The target is a chordate glutathione transferase.

Target sequence: MSEKARLTYFNGRGRGESIRFMLGAAGIEFDEVFLETKEQLEELRARGDLLFLQVPLLEIDGMKMVQSGAMMRYIARKASLYGKDDKESARIDMLADGVRDFQLKFLQIPFQSDPTELLALIRDKDLPRYLPIYDKVGKIQDVKVLLTDALLLSEVPCVCEGV

Starting minibinder: GLYYFFLFLRLVIESRYREGNLDAEKLAERMGRLLQMRYKVRYKRPFKVDLNLFESYNKDGNLIVKVKLSIRDKKTGKTEYYERIYVIPPKQ

Structure prediction before any mutation:
Amino acid sequence: MSEKARLTYFNGRGRGESIRFMLGAAGIEFDEVFLETKEQLEELRARGDLLFLQVPLLEIDGMKMVQSGAMMRYIARKASLYGKDDKESARIDMLADGVRDFQLKFLQIPFQSDPTELLALIRDKDLPRYLPIYDKVGKIQDVKVLLTDALLLSEVPCVCEGV
Amino acid sequence: GLYYFFLFLRLVIESRYREGNLDAEKLAERMGRLLQMRYKVRYKRPFKVDLNLFESYNKDGNLIVKVKLSIRDKKTGKTEYYERIYVIPPKQ
């Protein structure tokens, strides 16, 4: 019998949402601890569990992890979703980093009083540049599609909804 | 929130239509499955998401895409319904 994974973050999307999606995609059950107050965060910091004094914090397999990228890679390895060798892992990293670059294009939308030109650029330049790449991933391997889709969904809503 | 889901969906529909490679049925299936997974992970219980896109053209040659989305909470049986209509100018 293993302990359930536990994710500690704010009750919001932010960096926690990507980890929620990745745990779900990997089929890993987890509990959530929602930080509601500054005092709760300071108590957590005082315990020494936050290597860089920041959340999210993931408790999994008897280990306390920080850094969402490290969490995603650990979860992917644990679920055998991170490639069979170094070359496949690097290709997955390339696609994941590309998703993050793509999502940066959406960062400006909430700060535009009239986003019309920004949306047209995304439609006419960024989507044709990025989306065909990720369409082909689905035809190659289901695991790459799952990781790419989880990252895409988790990051786009986070940018537009705020945390 | 579904505001940004629909914004992203509209942008993808417009972008792919302009490039001549819109497959509305495949896009709906993929986006619906992703949204279903988002609900399952967020609420930790099963949902059924059905997303359908219906293409037609008006007299001016604009593509009309009617978007019908239903999200059913399998635990409670409650269903939310959403509908959007996108008007996309003819390809250049």
């Amino acid at each position: 019998m293993s302990e359930k994974a536990r994710l500690t973050y704010f009750n919001g999307r932010g960096r926690g949402e990507s980890i929620r999606f990745m745990l779900g995609a990997a089929g890993i059950e987890f509990d959530e601890v929602f930080l509601e107050t500054k005092e709760q965060l300071e108590e957590l910091r005082a315990r020494g569990d936050l290597l860089f004094l920041q959340v999210p914090l993931l408790e999994i397999d008897g280990m306390k992890m920080v850094q969402s990228g490290a969490m995603m890679r650990y979860i992917a390895r644990k679920a055998s979703l991170y490639g069979k060798d170094d070359k496949e892992s690097a290709r997955i990293d390339m696609l994941a980093d590309g998703v993050r670059d793509f999502q940066l294009k959406f960062l400006q939308i909430p700060f535009q009083s009239d986003p019309t030109e920004l949306l047209a650029l995304i439609r006419d330049k960024d989507l044709p540049r990025y989306l065909p790449i990720y369409d082909k991933v689905g035809k190659i391997q289901d695991v790459k599609v799952l990781l790419t889709d989880a990252l895409l969904l988790s990051e786009v809503p986070c940018v537009c909804e705020g945390v | 929130g579904l505001y940004y889901f629909f914004l992203f969906l509209r942008l993808v529909i417009e972008s792919r239509y302009r490039e001549g490679n819109l497959d509305a049925e495949k896009l709906a299936e993929r986006m619906g499955r992703l949204l279903q997974m988002r609900y399952k992970v967020r609420y930790k219980r099963p949902f059924k998401v059905d997303l359908n896109l219906f293409e037609s053209y008006n007299k001016d040659g604009n593509l009309i895409v009617k978007v019908k989305l239903s999200i059913r909470d399998k635990k409670t049986g409650k269903t939310e319904y959403y509908e959007r209509i996108y008007v996309i100018p003819p390809k250049q």

All structures here are computed, as is every verdict on whether a mutation strengthens, weakens or preserves binding; nothing is measured.

## Trial 1: Position 37

Would dropping Met37His mean missing a better binder?

Result: No, predicted binding declines, so the starting design remains the template. In the binder's second helix, Met37 rests against target Leu146. Histidine instead hydrogen-bonds to target Glu32, but the binder shifts and loses contacts elsewhere, including Arg30's salt bridge to target Asp149. The new bond apparently cannot repay those losses.

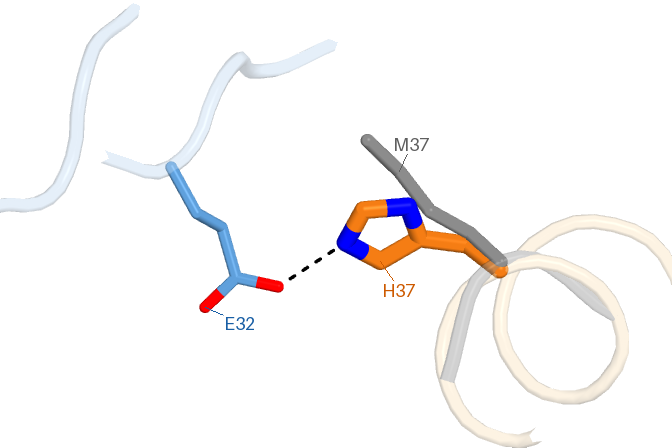
Met37His near target Glu32, with the old binder overlaid on the new pose; old side chains are gray, new ones orange and target residues blue. In every panel, a dashed line is a polar contact in that particular model; the discussion ignores those that don't recur across predictions.

## Trial 2: Positions 4, 15, 18 and 19

Would the binder do better or worse after Tyr4Phe/Ser15Ala/Arg18Lys/Glu19Gln?

Result: Worse, the prediction says. These first-helix changes produce a different binding pose. Position 4 leaves target Cys160 and Glu161 for Val99 and Phe102, positions 15 and 18 let go of target Arg123, and position 19 trades target Pro128 for the backbone of Ser80. No single mutation can be blamed.

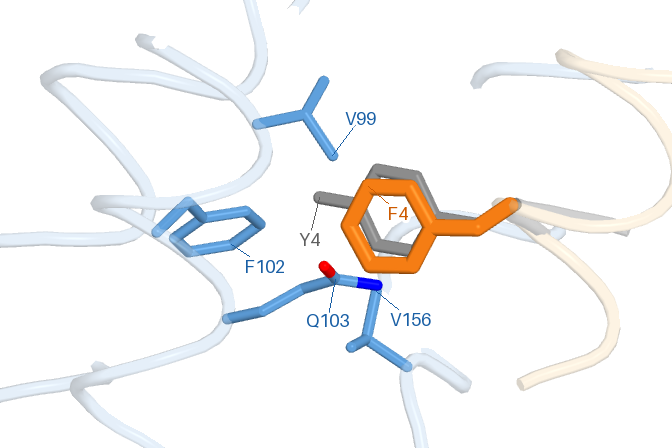
Tyr4Phe near target Val99 and Phe102, with the old binder overlaid on the new pose.

## Trial 3: Position 4

Should I expect Tyr4Val to leave binding intact or change it?

Result: Expect a change for the worse. The binder's Tyr4 lies against target Cys160 and Glu161, hydrogen-bonding to the Cys160 backbone. Valine, shorter and without a hydroxyl, reaches only target Val156.

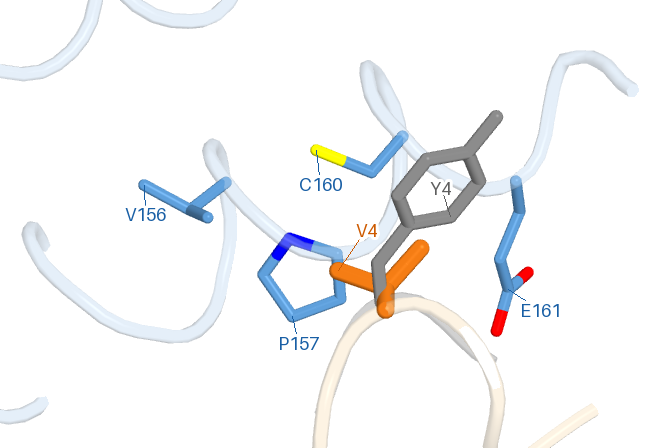
Tyr4Val beside target Val156, Cys160 and Glu161.

## Trial 4: Positions 1, 12, 26 and 30

Does Gly1Arg/Val12Leu/Lys26Trp/Arg30Tyr cost us anything?

Result: Yes, predicted binding drops, and no reliable pose emerges. In the template, binder Val12 meets target Leu127 and Leu131, while Arg30 forms salt bridges with target Asp135 and Asp149. Tyrosine cannot supply that charge, which may outweigh any relief from removing Lys26 near the like-charged target Lys139.

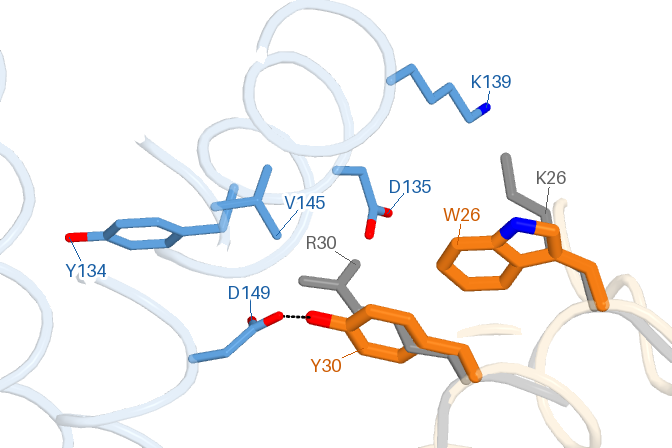
Arg30Tyr and Lys26Trp near target Asp135, Lys139 and Asp149.

## Trial 5: Position 15

How does Ser15Ala fare on its own?

Result: Predicted binding is severely impaired. The binder's Ser15 sits against target Arg123 and Leu127 and hydrogen-bonds to the Arg123 backbone. Without the hydroxyl, the binder cannot be placed with confidence. Alanine probably removes an anchor while offering too little surface to replace it.

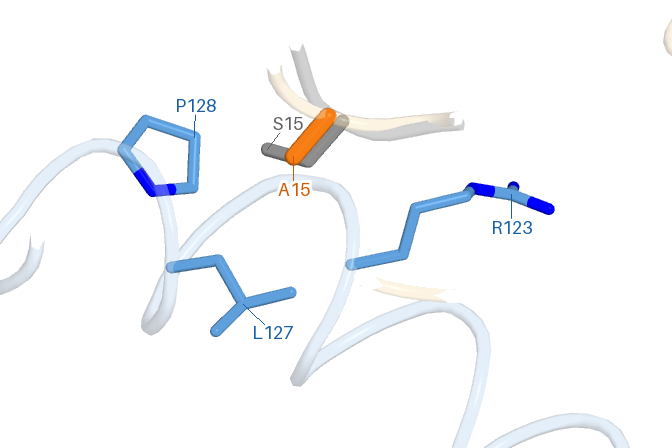
Ser15Ala, overlaid on the template's pose, beside target Arg123 and Leu127.

## Trial 6: Positions 10, 11, 18 and 30

Does Arg10Lys/Leu11Asn/Arg18Glu/Arg30Ile sacrifice binding strength?

Result: Yes, a great deal in the prediction, and the pose becomes uncertain. Binder Leu11, which touches target Leu119, turns polar. Arg18 gives up the charge that pairs with target Asp124, and Arg30 the charge that pairs with target Asp135 and Asp149. Any of these could hurt.

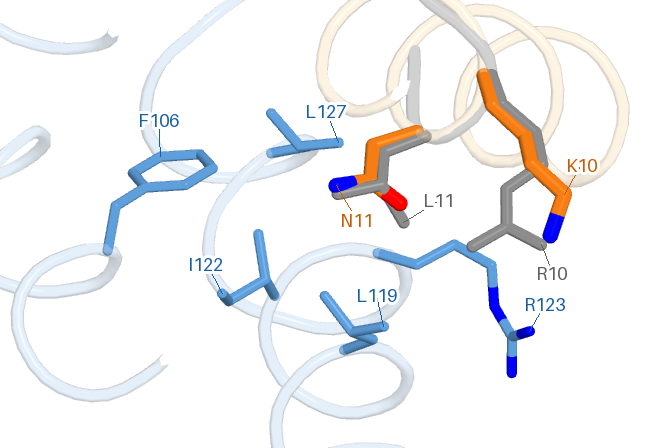
Leu11Asn and Arg10Lys, overlaid on the template's pose, near target Phe106, Leu119 and Ile122.

## Trial 7: Positions 14, 34, 42 and 44

I'm tempted to skip Glu14Thr/Leu34Tyr/Arg42Val/Lys44Leu. Would I miss a better binder?

Result: No, computed binding falls steeply, with no dependable pose. The set removes the side chains that pair binder Glu14 with target Arg123, Arg42 with target Asn11, and Lys44 with target Glu32. It also puts a bulkier ring where Leu34 meets target Asp149 and Leu153. The combined polar losses are a plausible cause.

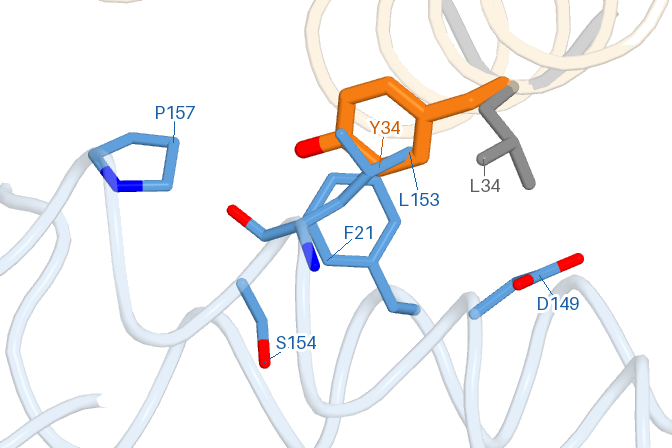
Leu34Tyr, overlaid on the template's pose, near target Asp149 and Leu153.

## Trial 8: Position 16

Is binding better or worse after Arg16Lys?

Result: Worse, apparently, with the predicted pose left in doubt. The binder's Arg16 forms a salt bridge with target Asp135. Lysine keeps the charge, so arginine's longer reach or broader hydrogen-bonding tip may matter in this template.

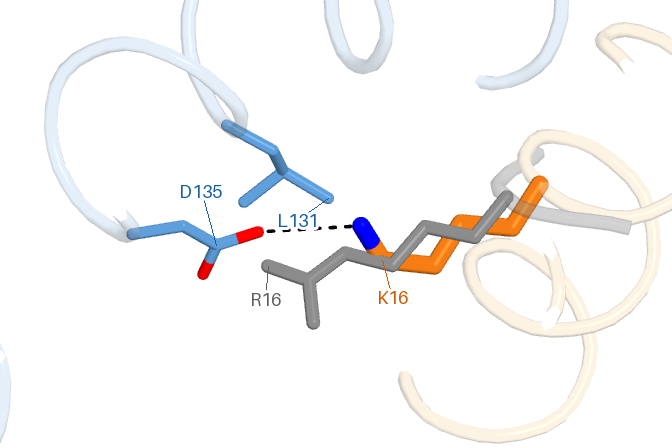
Arg16Lys beside target Leu131 and Asp135.

## Trial 9: Positions 8, 14, 15 and 19

Will Phe8Leu/Glu14Tyr/Ser15Asp/Glu19Gln leave binding intact or change it?

Result: It changes predicted binding greatly for the worse, and no convincing pose is found. Binder Phe8 loses the ring that lies against target Phe102 and Phe106. Glu14 and Ser15, which both hold target Arg123, are replaced too, so the damage has several possible sources.

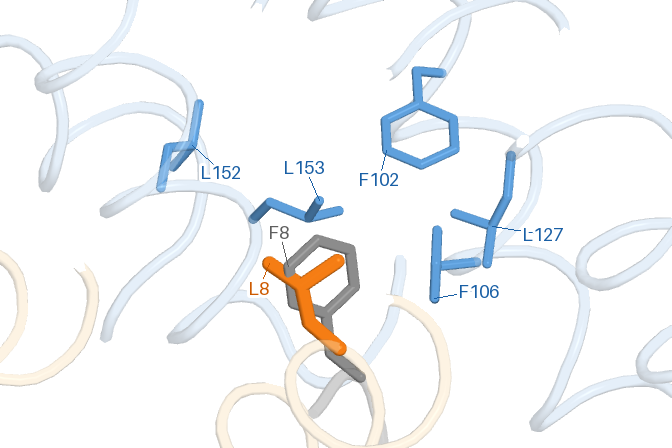
Phe8Leu near target Phe102, Phe106 and Leu127.

## Trial 10: Position 7

Does Leu7Phe cost any binding?

Result: Yes, modelled binding weakens. Both side chains touch target Leu119, but with phenylalanine the binder shifts and its Leu11 loses hold of that same leucine. The larger ring seems to displace a neighbor without finding a new partner.

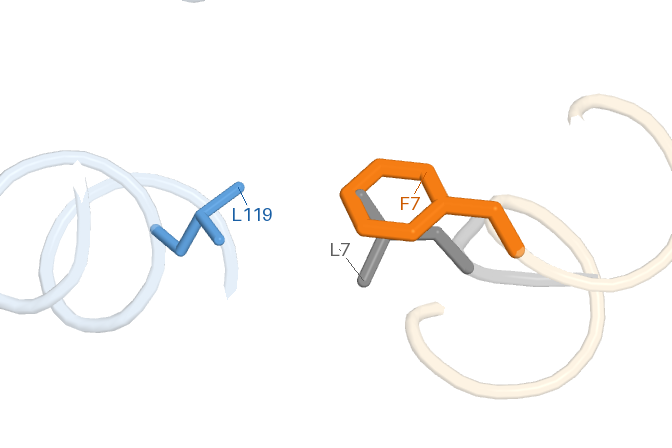
Leu7Phe beside target Leu119.

## Trial 11: Position 10

What is the binding outcome of Arg10Met?

Result: Predicted binding is essentially unchanged, and the template stays. Neither side chain at binder position 10 makes a lasting contact with the target, which likely explains the tolerance. Binder Lys26 no longer sits close to target Lys139, but this brings no evident benefit.

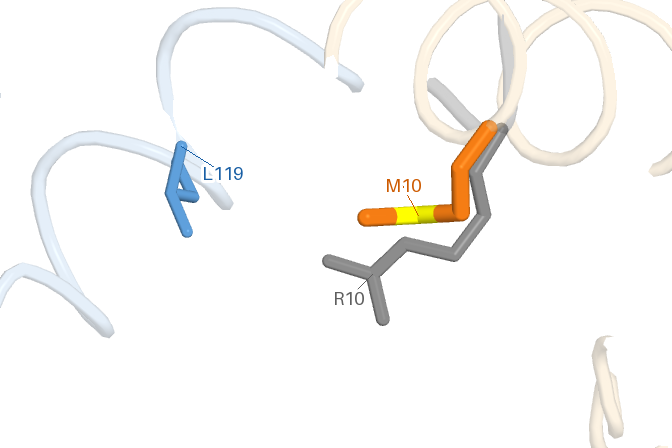
Arg10Met near target Leu119.

## Trial 12: Position 12

Is binding strength sacrificed with Val12Pro?

Result: Yes, predicted strength plummets, and the pose is unresolved. Binder Val12 sits within the first helix, against target Leu127 and Leu131. Proline lacks the backbone NH that a helix needs, so it probably distorts this whole binding surface.

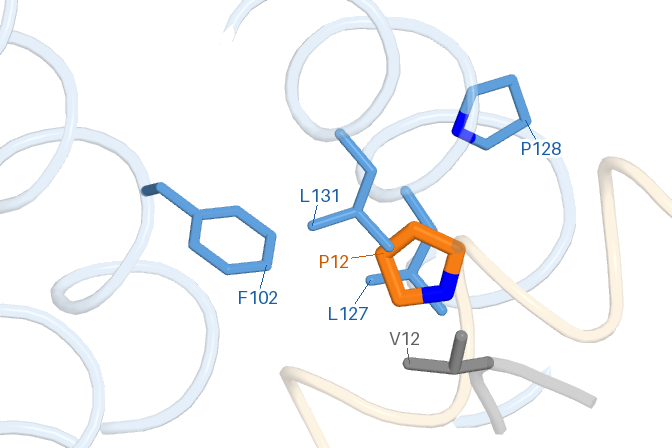
Val12Pro, overlaid on the template's pose, near target Leu127 and Leu131.

## Trial 13: Positions 2, 15, 29 and 34

If I drop Leu2His/Ser15Trp/Glu29Asp/Leu34Arg, do I miss a better binder?

Result: Yes, it is predicted to bind better and becomes the template. Trp15 gives up serine's hydrogen bond but spreads across target Leu127, Pro128, Leu131 and Pro132, a nonpolar patch well suited to a broad ring. Binder positions 2 and 29 have no stable target contact before or after, and Arg34 only grazes the surface.

As the binder shifts, Tyr4 picks up target Pro110, Phe8 target Leu131, and Leu11 target Phe106. Val12's packing and Arg18's salt bridge are lost. Tryptophan is an attractive explanation for the gain, but it is not tested alone.

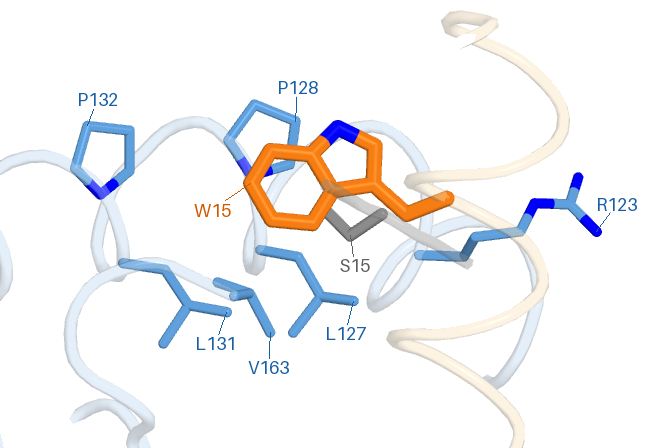
Ser15Trp beside target Leu127, Pro128, Leu131 and Pro132.

## Trial 14: Positions 15, 16, 30 and 38

Would the binder hold on more or less tightly after Trp15Ser/Arg16Lys/Arg30Lys/Arg38Glu?

Result: Less tightly, according to the prediction. Ser15 recovers its bond to the backbone of target Arg123, and both new lysines form salt bridges with target Asp135. But the binder shifts, tryptophan's broad coverage is gone, and Glu38 merely brushes target Phe21, where arginine had packed. The added polar contacts seem not to compensate.

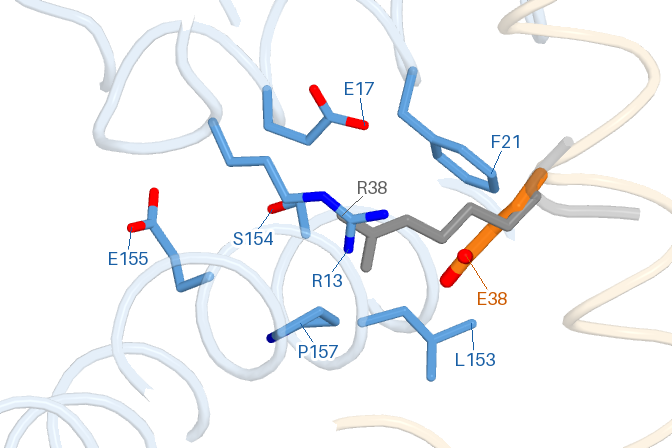
Arg38Glu near target Arg13, Glu17 and Phe21.

## Trial 15: Position 38

Should Arg38Tyr leave binding as it is, or change it?

Result: It changes predicted binding for the better and joins the template. In the binder's second helix, Arg38 lies against target Phe21 and Pro157, uncomfortably near the positive target Arg13. Tyrosine keeps the Phe21 contact, removes the like-charge pairing and hydrogen-bonds to target Glu17. A neutral ring with a polar tip appears to suit this mixed surface.

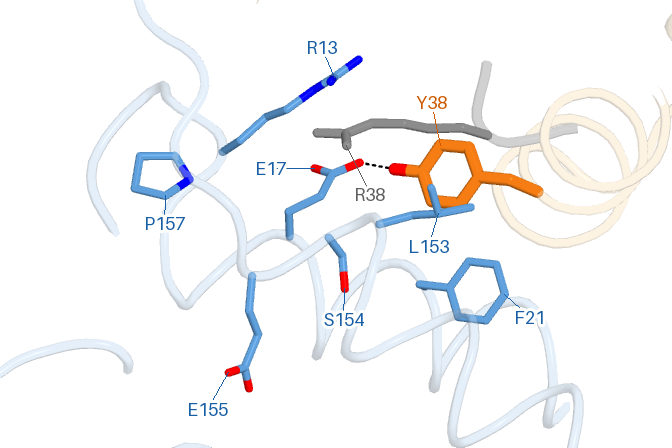
Arg38Tyr among target Arg13, Glu17, Phe21 and Pro157.

## Trial 16: Positions 3, 4, 14 and 42

Is there a binding cost to Tyr3Trp/Tyr4Phe/Glu14Asp/Arg42Asn?

Result: Yes, a heavy predicted one. Asp14 still touches target Arg123 but loses the salt bridge. Asn42 gives up arginine's salt bridge to target Glu17 and its packing against target Arg20 and Phe21. Phe4 exchanges target Pro110 for Val156, while Trp3 hardly engages. The binder shifts and gains salt bridges elsewhere, but shortening the side chains at 14 and 42 may cost more than these return.

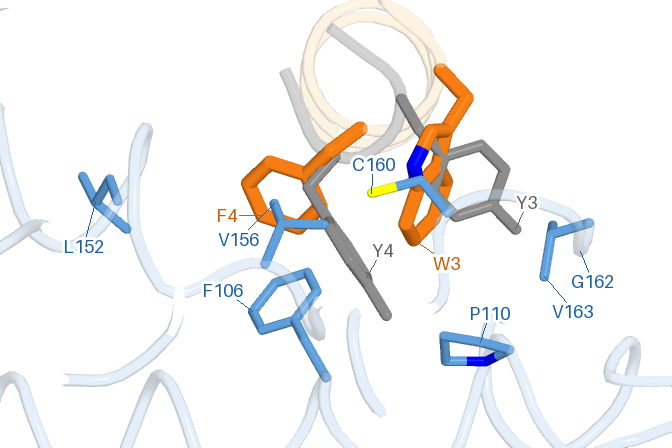
Tyr4Phe and Tyr3Trp near target Phe106, Pro110 and Val156.

## Trial 17: Position 38

How would we describe the outcome of Tyr38Asp?

Result: Predicted binding is impaired, so Tyr38 stays. Aspartate only skims target Glu17 and Phe21, and the binder shifts, pulling its Arg42 off Phe21 as well. A short acid probably cannot cover that ring and is a poor partner for the negative Glu17.

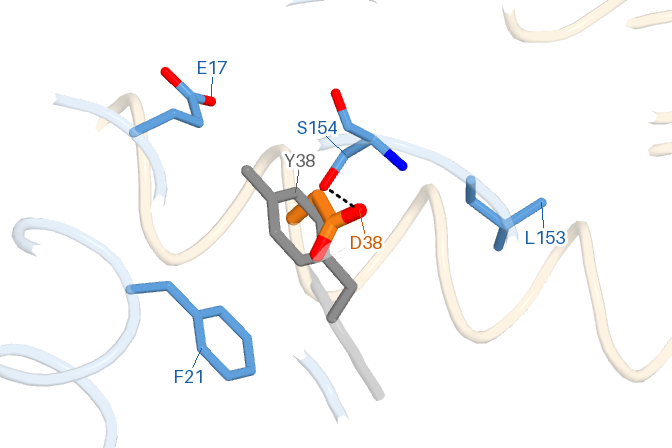
Tyr38Asp beside target Glu17 and Phe21.

## What this target wants

The best design comes from trial 15 and carries Leu2His/Ser15Trp/Glu29Asp/Leu34Arg/Arg38Tyr. It is predicted to bind far better than the start, with a confidently modelled interface.

Final sequence: GHYYFFLFLRLVIEWRYREGNLDAEKLADRMGRRLQMYYKVRYKRPFKVDLNLFESYNKDGNLIVKVKLSIRDKKTGKTEYYERIYVIPPKQ

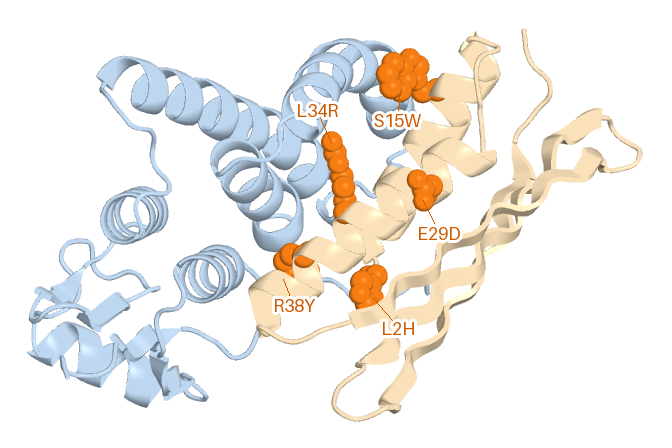
The final complex, with the target pale blue, the binder pale orange and side chains that differ from the start as orange spheres.

On the binder's first helix, the predictions favor a nonpolar face. Tyr4, Leu7, Phe8 and Leu11 gather around target Phe106, and Trp15 extends that surface across target Leu127, Pro128, Leu131 and Pro132. At the edge, Glu14 supplies a long acidic partner for target Arg123.

On the second helix, they favor tyrosine at 38 and a long, positive arginine at 42, both engaging target Glu17 and Phe21. Val41 adds nonpolar contact with target Phe21 and Ala25, and Arg30 pairs with target Asp135.

The predictions argue against proline within the first helix, valine at 4, phenylalanine at 7, alanine at 15, lysine at 16, histidine at 37 and aspartate at 38, though all but the last are tested alone only in the starting design. Position 10 tolerates methionine. Throughout, a new hydrogen bond or salt bridge tends not to pay when existing packing is lost along the way.